The target was the pG1 pseudoGTPase domain of human Rho GTPase-activating protein 5.

Target sequence: STNIDKVNLFILGKDGLAQELANEIRTQSTDDEYALDGKIYELDLRPVDAKSPYFLSQLWTAAFKPHGCFCVFNSIESLSFIGEFIGKIRTEASQIRKDKYMANLPFTLILANQRDSISKNLPILRHQGQQLANKLQCPFVDVPAGTYPRKFNETQIKQALRGVLESVKHNLDV

Starting minibinder, 65 residues: MVKELKELIEKIKRLEDTDSEEYRDALWEASSTAFHLKYYGDKDDEEMKRLVKEAEKLIEEAKKR

The target's site combined a loop (A50 to P53) with a helical surface where hydrophobic F55, L56, W60, F81, F85 and I96 lay among charged E84, K88, E92 and R97. The starting binder, which served as the first lead, met it mainly through helix 2. Every structure here was modeled, and every statement about binding is a prediction from those models rather than a measurement.

## Trial 1: H36L + K63Y

H36L + K63Y probably impaired binding, according to the prediction. Binder H36, on helix 2, had rested against target K51 and hydrogen-bonded to its backbone, while binder K63, on helix 3, had lain against target T91 and Q95. The variant could not be placed reliably on the target. Leucine's side chain cannot form that hydrogen bond, a possible cost, but either edit could have been responsible. Neither was kept.

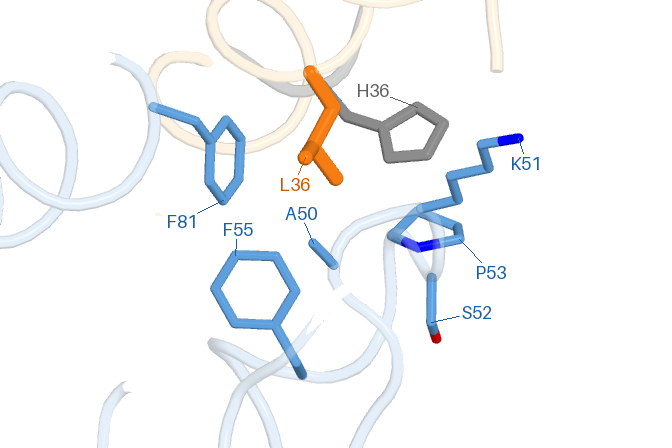
H36L near target K51, S52 and P53, with the old side chain in gray, the new one in orange and target residues in blue. Dashes in these pictures mark polar contacts in a single prediction; the text follows the consensus of the predictions, so the two can differ.

## Trial 2: W28F + K38P

With the current lead as the baseline, W28F + K38P sharply lowered predicted affinity. On helix 2, binder W28 had contacted target W60, I89, E92 and R97, and binder K38 had formed a salt bridge with target E84. No dependable complex emerged. Phenylalanine offers less surface than tryptophan, while proline removes the charge and tends to break helices, so both may have hurt. The starting design remained the lead.

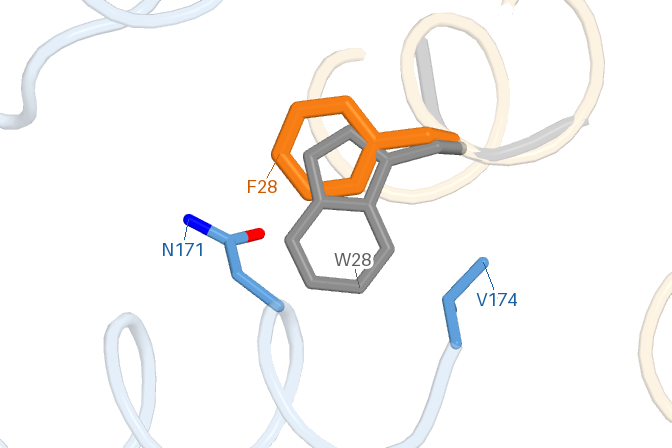
W28F, with the old binder laid onto the new pose, near target N171 and V174.

## Trial 3: E4T + F35M

E4T + F35M left the design a stronger predicted binder. On helix 1, T4 gave up the hydrogen bond and packing that E4 had made with target Y54. On helix 2, flexible, nonpolar M35 met the same target residues as phenylalanine: F55, F81, E84, F85 and K88. Among other shifts, binder S32 gained a hydrogen bond to the backbone of target P53, and binder A62 reached target I96. A small resettling may explain the gain, though neither edit was isolated. Both entered the current lead.

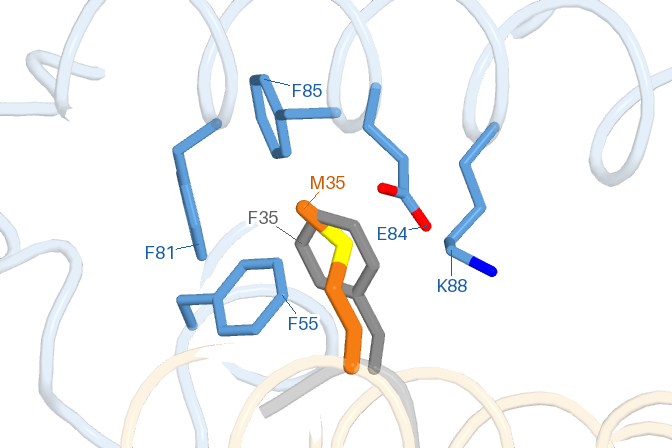
F35M among target F55, F81, E84, F85 and K88.

## Trial 4: E29M + T33L

E29M + T33L probably made no difference to binding, as modeled. On helix 2, E29 had lacked a lasting partner and M29 only grazed target S57, while L33 brushed target P53 as lightly as threonine had. The added hydrophobic surface apparently found little to bury itself against, and the edits were dropped.

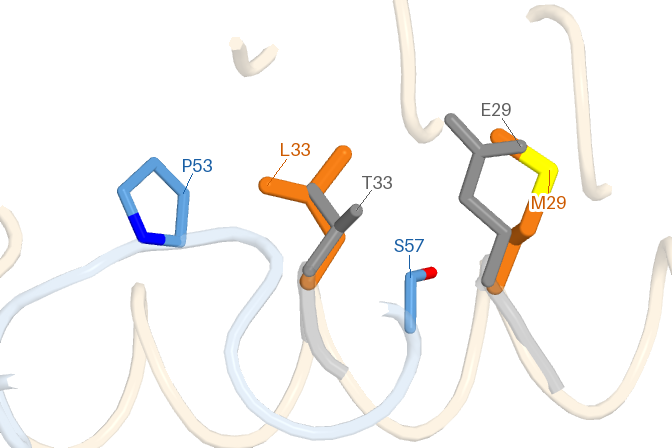
T33L and E29M beside target P53 and S57.

## Trial 5: T33I + L37G + Y39H + R65K

Relative to the current lead, T33I + L37G + Y39H + R65K kept predicted affinity near baseline. Binder I33 settled against target P53 and Y54, improving on threonine's glancing contact. Binder H39 retained tyrosine's contact with target F81 and hydrogen bond to E84, but lost S80. Binder position 37 stayed out of the interface, and terminal K65 just skimmed target K98. Gains and losses may have canceled, and the lead was unchanged.

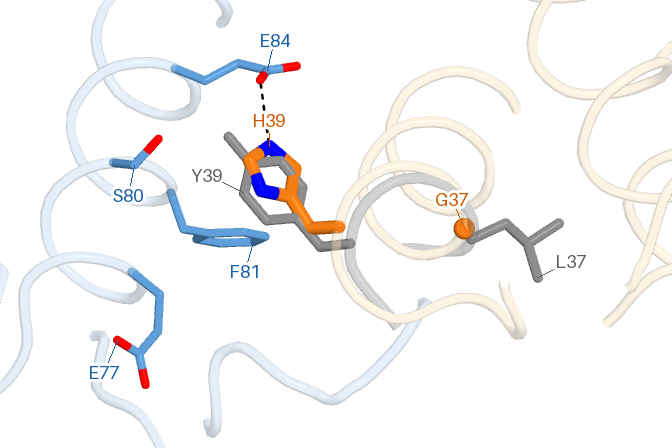
Y39H and L37G, with target E77, S80, F81 and E84.

## Trial 6: H36Y + Y39W + A62F + K63L

H36Y + Y39W + A62F + K63L left the design a slightly stronger binder in the prediction. Binder Y36 preserved the hydrogen bond to target K51's backbone and spread across K51, S52 and P53. Binder W39 lost tyrosine's hydrogen bonds to target S80, but kept the one to E84 and reached E77. On helix 3, F62 met target I96 as alanine had, and L63 replaced a hydrogen bond to target T91 with packing. Broader nonpolar coverage plausibly just outweighed the lost hydrogen bonds. All four edits were carried forward.

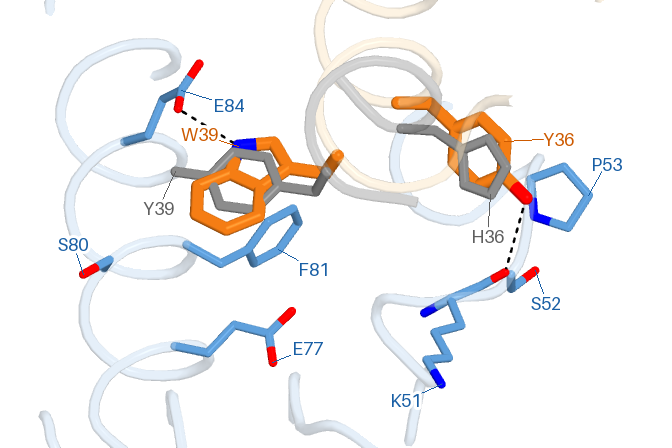
Y39W and H36Y, with target K51, S52, P53, E77, S80, F81 and E84.

## Trial 7: R24D + W39M

R24D + W39M was predicted to impair binding severely. Binder R24, early in helix 2, had hydrogen-bonded to the backbone of target Q95 and I96, and binder W39 had covered target F81 while bonding to E84. The variant's placement was uncertain. Neither new side chain can donate those hydrogen bonds, so both ends of the helix may have loosened. The pair was discarded.

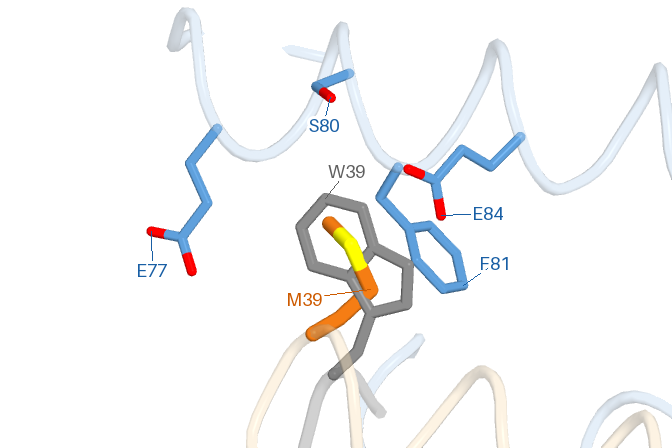
W39M near target E77, S80, F81 and E84.

## Trial 8: I12A + M35F

With the current lead as the baseline, I12A + M35F held computed affinity about level. Position 12, on helix 1, had no persistent target contact in either form. Binder F35 added target F55 to methionine's partners, but other contacts slipped, including binder W28's with target E92. The pocket seemed to accept either hydrophobic side chain. Neither edit was adopted.

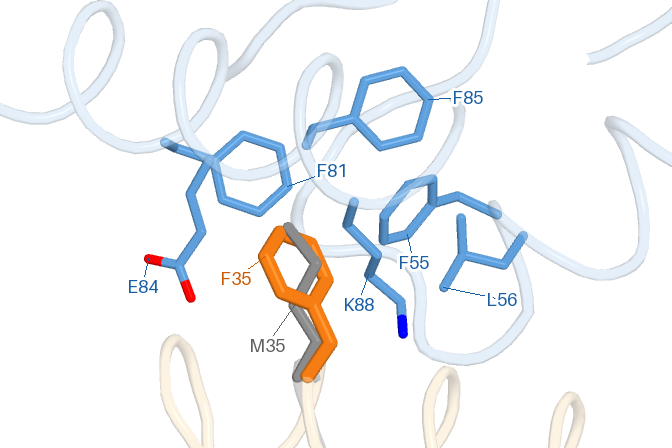
M35F among target F55, L56, F81, E84, F85 and K88.

## Trial 9: S31Y + Y36I

S31Y + Y36I left the design a far weaker predicted binder, without a well-defined binding mode. Binder S31, in the middle of helix 2, had hydrogen-bonded to target K88 and E92, where tyrosine may have been too bulky. Isoleucine at binder position 36 lacked both the ring and the hydroxyl that tyrosine had offered the target loop. The current lead stood.

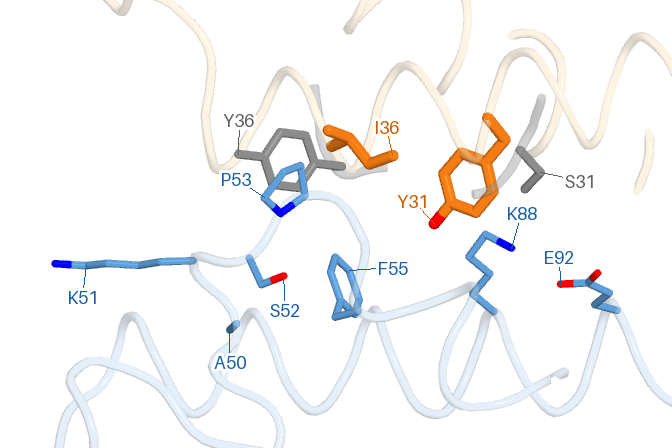
Y36I and S31Y, with target K51, S52, P53, K88 and E92.

## Trial 10: S31D + Y40L

S31D + Y40L probably impaired binding greatly, judging by the model, and the new contacts could not be assigned. Replacing binder S31 with aspartate might have attracted target K88 but repelled E92. Binder Y40, late in helix 2, had leaned on target A50, K51 and F81, which leucine may have been too short to span. Both edits were set aside.

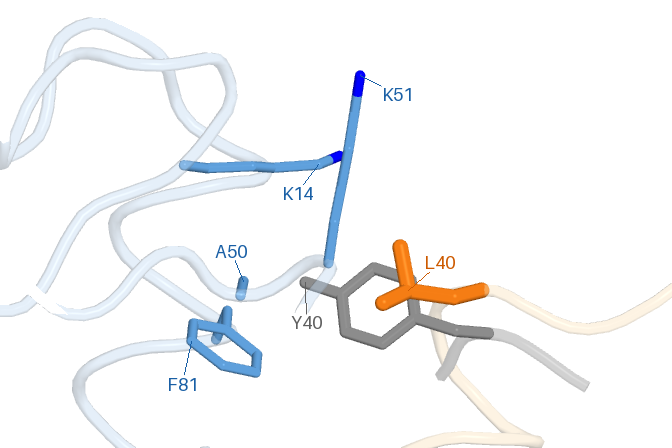
Y40L near target K14, A50, K51 and F81.

## Trial 11: Y36K + W39Y

Against the current lead, Y36K + W39Y kept expected affinity roughly at baseline. Binder K36 exchanged tyrosine's hydrogen bond to target K51 for bonds to the backbone of S52 and Y54. Binder Y39 held target F81 and E84 as tryptophan had, adding a bond to S80's backbone. Both replacements could still pack and donate hydrogen bonds, which may explain the tolerance. Neither was carried forward.

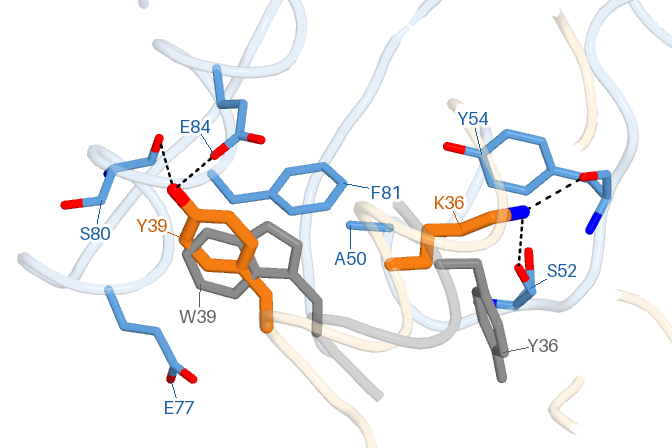
Y36K and W39Y, with target S52, Y54, S80, F81 and E84.

## Trial 12: R24T + L27I + Y36N + Y40Q

R24T + L27I + Y36N + Y40Q made the design a much weaker binder in the prediction. Binder R24 and L27 had both touched target I96, while binder Y36 and Y40 had covered the target loop around K51. The model gave no trustworthy arrangement. Shortening the arginine and replacing two rings with polar amides could have stripped packing from both ends of helix 2, although no single edit could be blamed. All were dropped.

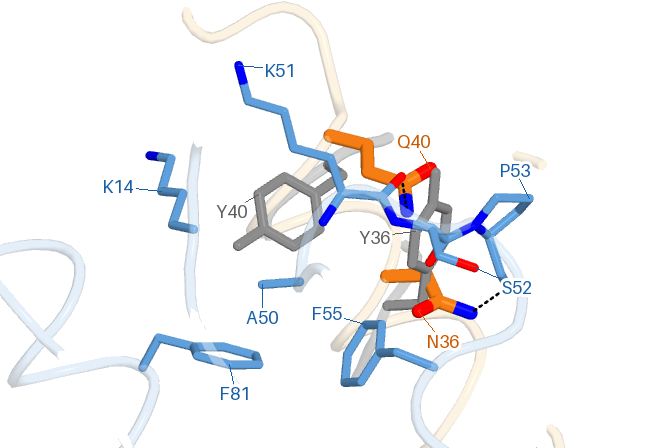
Y40Q and Y36N, with target A50, K51, S52, P53 and F81.

## Trial 13: Y36K + K38R + W39Y + E46P

Y36K + K38R + W39Y + E46P probably impaired binding, as computed. Binder K36 again bonded to the target loop's backbone, and binder Y39 to target S80 and E84. That pair had been neutral in trial 11, pointing to K38R, E46P or both. Yet binder R38 kept the salt bridge to target E84, and position 46 made no stable contact before or after. The contacts offered no clear explanation, though proline might have disturbed helix 3. The current lead was retained.

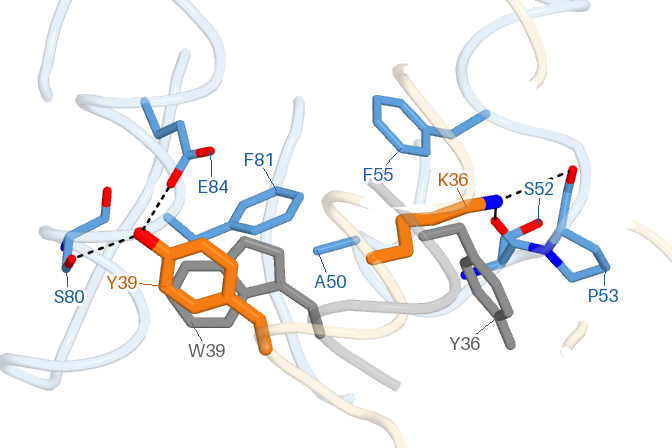
W39Y and Y36K, with target S52, P53, F55, S80, F81 and E84.

## Trial 14: M35F + Y40F

With the current lead as the baseline, M35F + Y40F raised predicted affinity. Binder F35 added target F55 to methionine's contacts, and binder F40 kept tyrosine's with target A50, K51 and F81. M35F had been neutral alongside I12A, so shedding a hydroxyl that was costly to bury may have helped. However, I12A could also have masked a benefit of F35. Both edits joined the current lead.

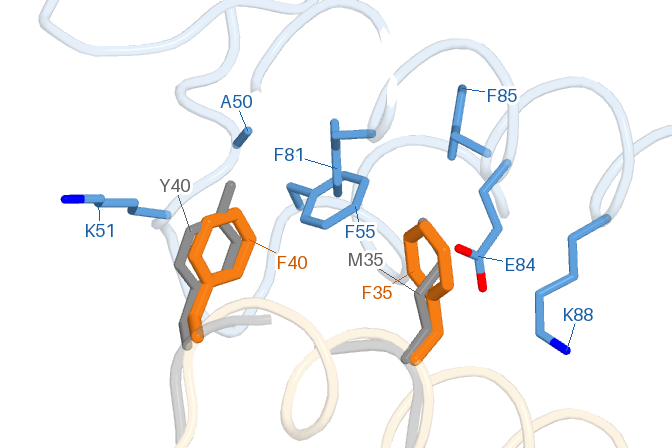
M35F and Y40F, with target A50, K51, F55, F81 and F85.

## Trial 15: M1V + R24H + F35K + W39I

M1V + R24H + F35K + W39I left the design a far weaker predicted binder, with no credible placement. Binder M1 had only grazed target P53, but binder F35 had nestled among target F55, F81 and F85, beside K88. Burying a lysine there was likely unfavorable, and the hydrogen bonds made by binder R24 and W39 may have been lost too. None of the edits was kept.

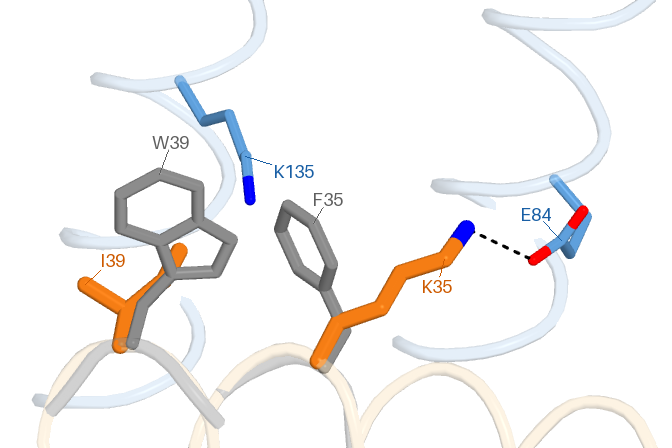
F35K and W39I, with the old binder laid onto the new pose, near target E84 and K135.

## Trial 16: F35M + K38R + W39Y + L63K

F35M + K38R + W39Y + L63K was predicted to impair binding. Binder M35 kept phenylalanine's partners, while binder Y39 lost target S80. Binder R38 still paired with target E84 but approached the like-charged K88. Binder K63 traded packing against target T91, Q95 and I96 for a salt bridge with E92. Repulsion and reduced packing may have outweighed the new attractions, and the edits were not adopted.

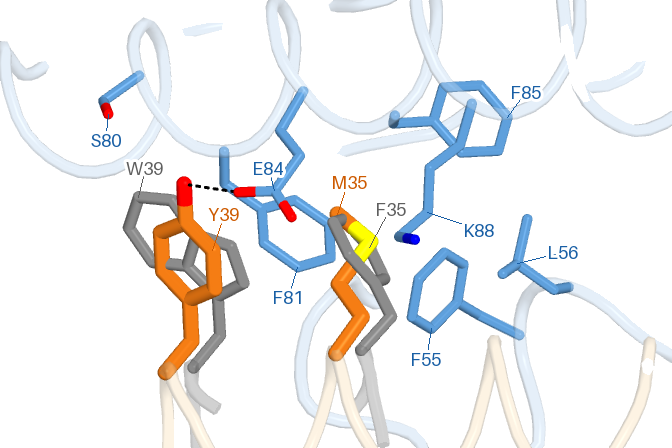
F35M and W39Y, with target F55, S80, F81, E84, F85 and K88.

## What the predictions favored

The best design came from trial 14 and differed from the start by E4T + H36Y + Y39W + Y40F + A62F + K63L. It was predicted to bind far better than the starting design, with moderate confidence in its modeled interface.

Final sequence: MVKTLKELIEKIKRLEDTDSEEYRDALWEASSTAFYLKWFGDKDDEEMKRLVKEAEKLIEEFLKR

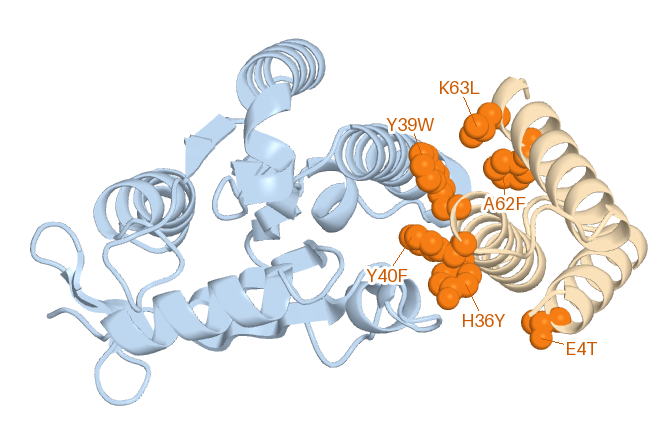
The whole final complex, with the target in pale blue, the binder in pale orange and side chains that differ from the start as orange spheres.

The predictions favored an aromatic face on binder helix 2, although edits always came in groups and individual preferences remained inferences. Binder W28 lay against target W60, position 35 suited phenylalanine or methionine beside target F81 and F85, and position 40 suited a ring against target A50, K51 and F81. Binder positions 36 and 39 did best with side chains that both packed and donated hydrogen bonds: tyrosine, histidine or lysine toward the target loop, and tryptophan, tyrosine or histidine toward target E84, respectively.

Around that face, the favored binder kept a small S31 between target K88 and E92, paired its K38 with target E84, and extended its R24 to the backbone of target Q95 and I96. Its nonpolar L27, I59, F62 and L63 surrounded target I96. The predictions disfavored combinations that put proline in a binder helix, bulk or negative charge at 31, lysine at 35 or arginine at 38, as well as those with smaller side chains at 24 or 28, leucine, isoleucine or asparagine at 36, or no ring at 39 or 40.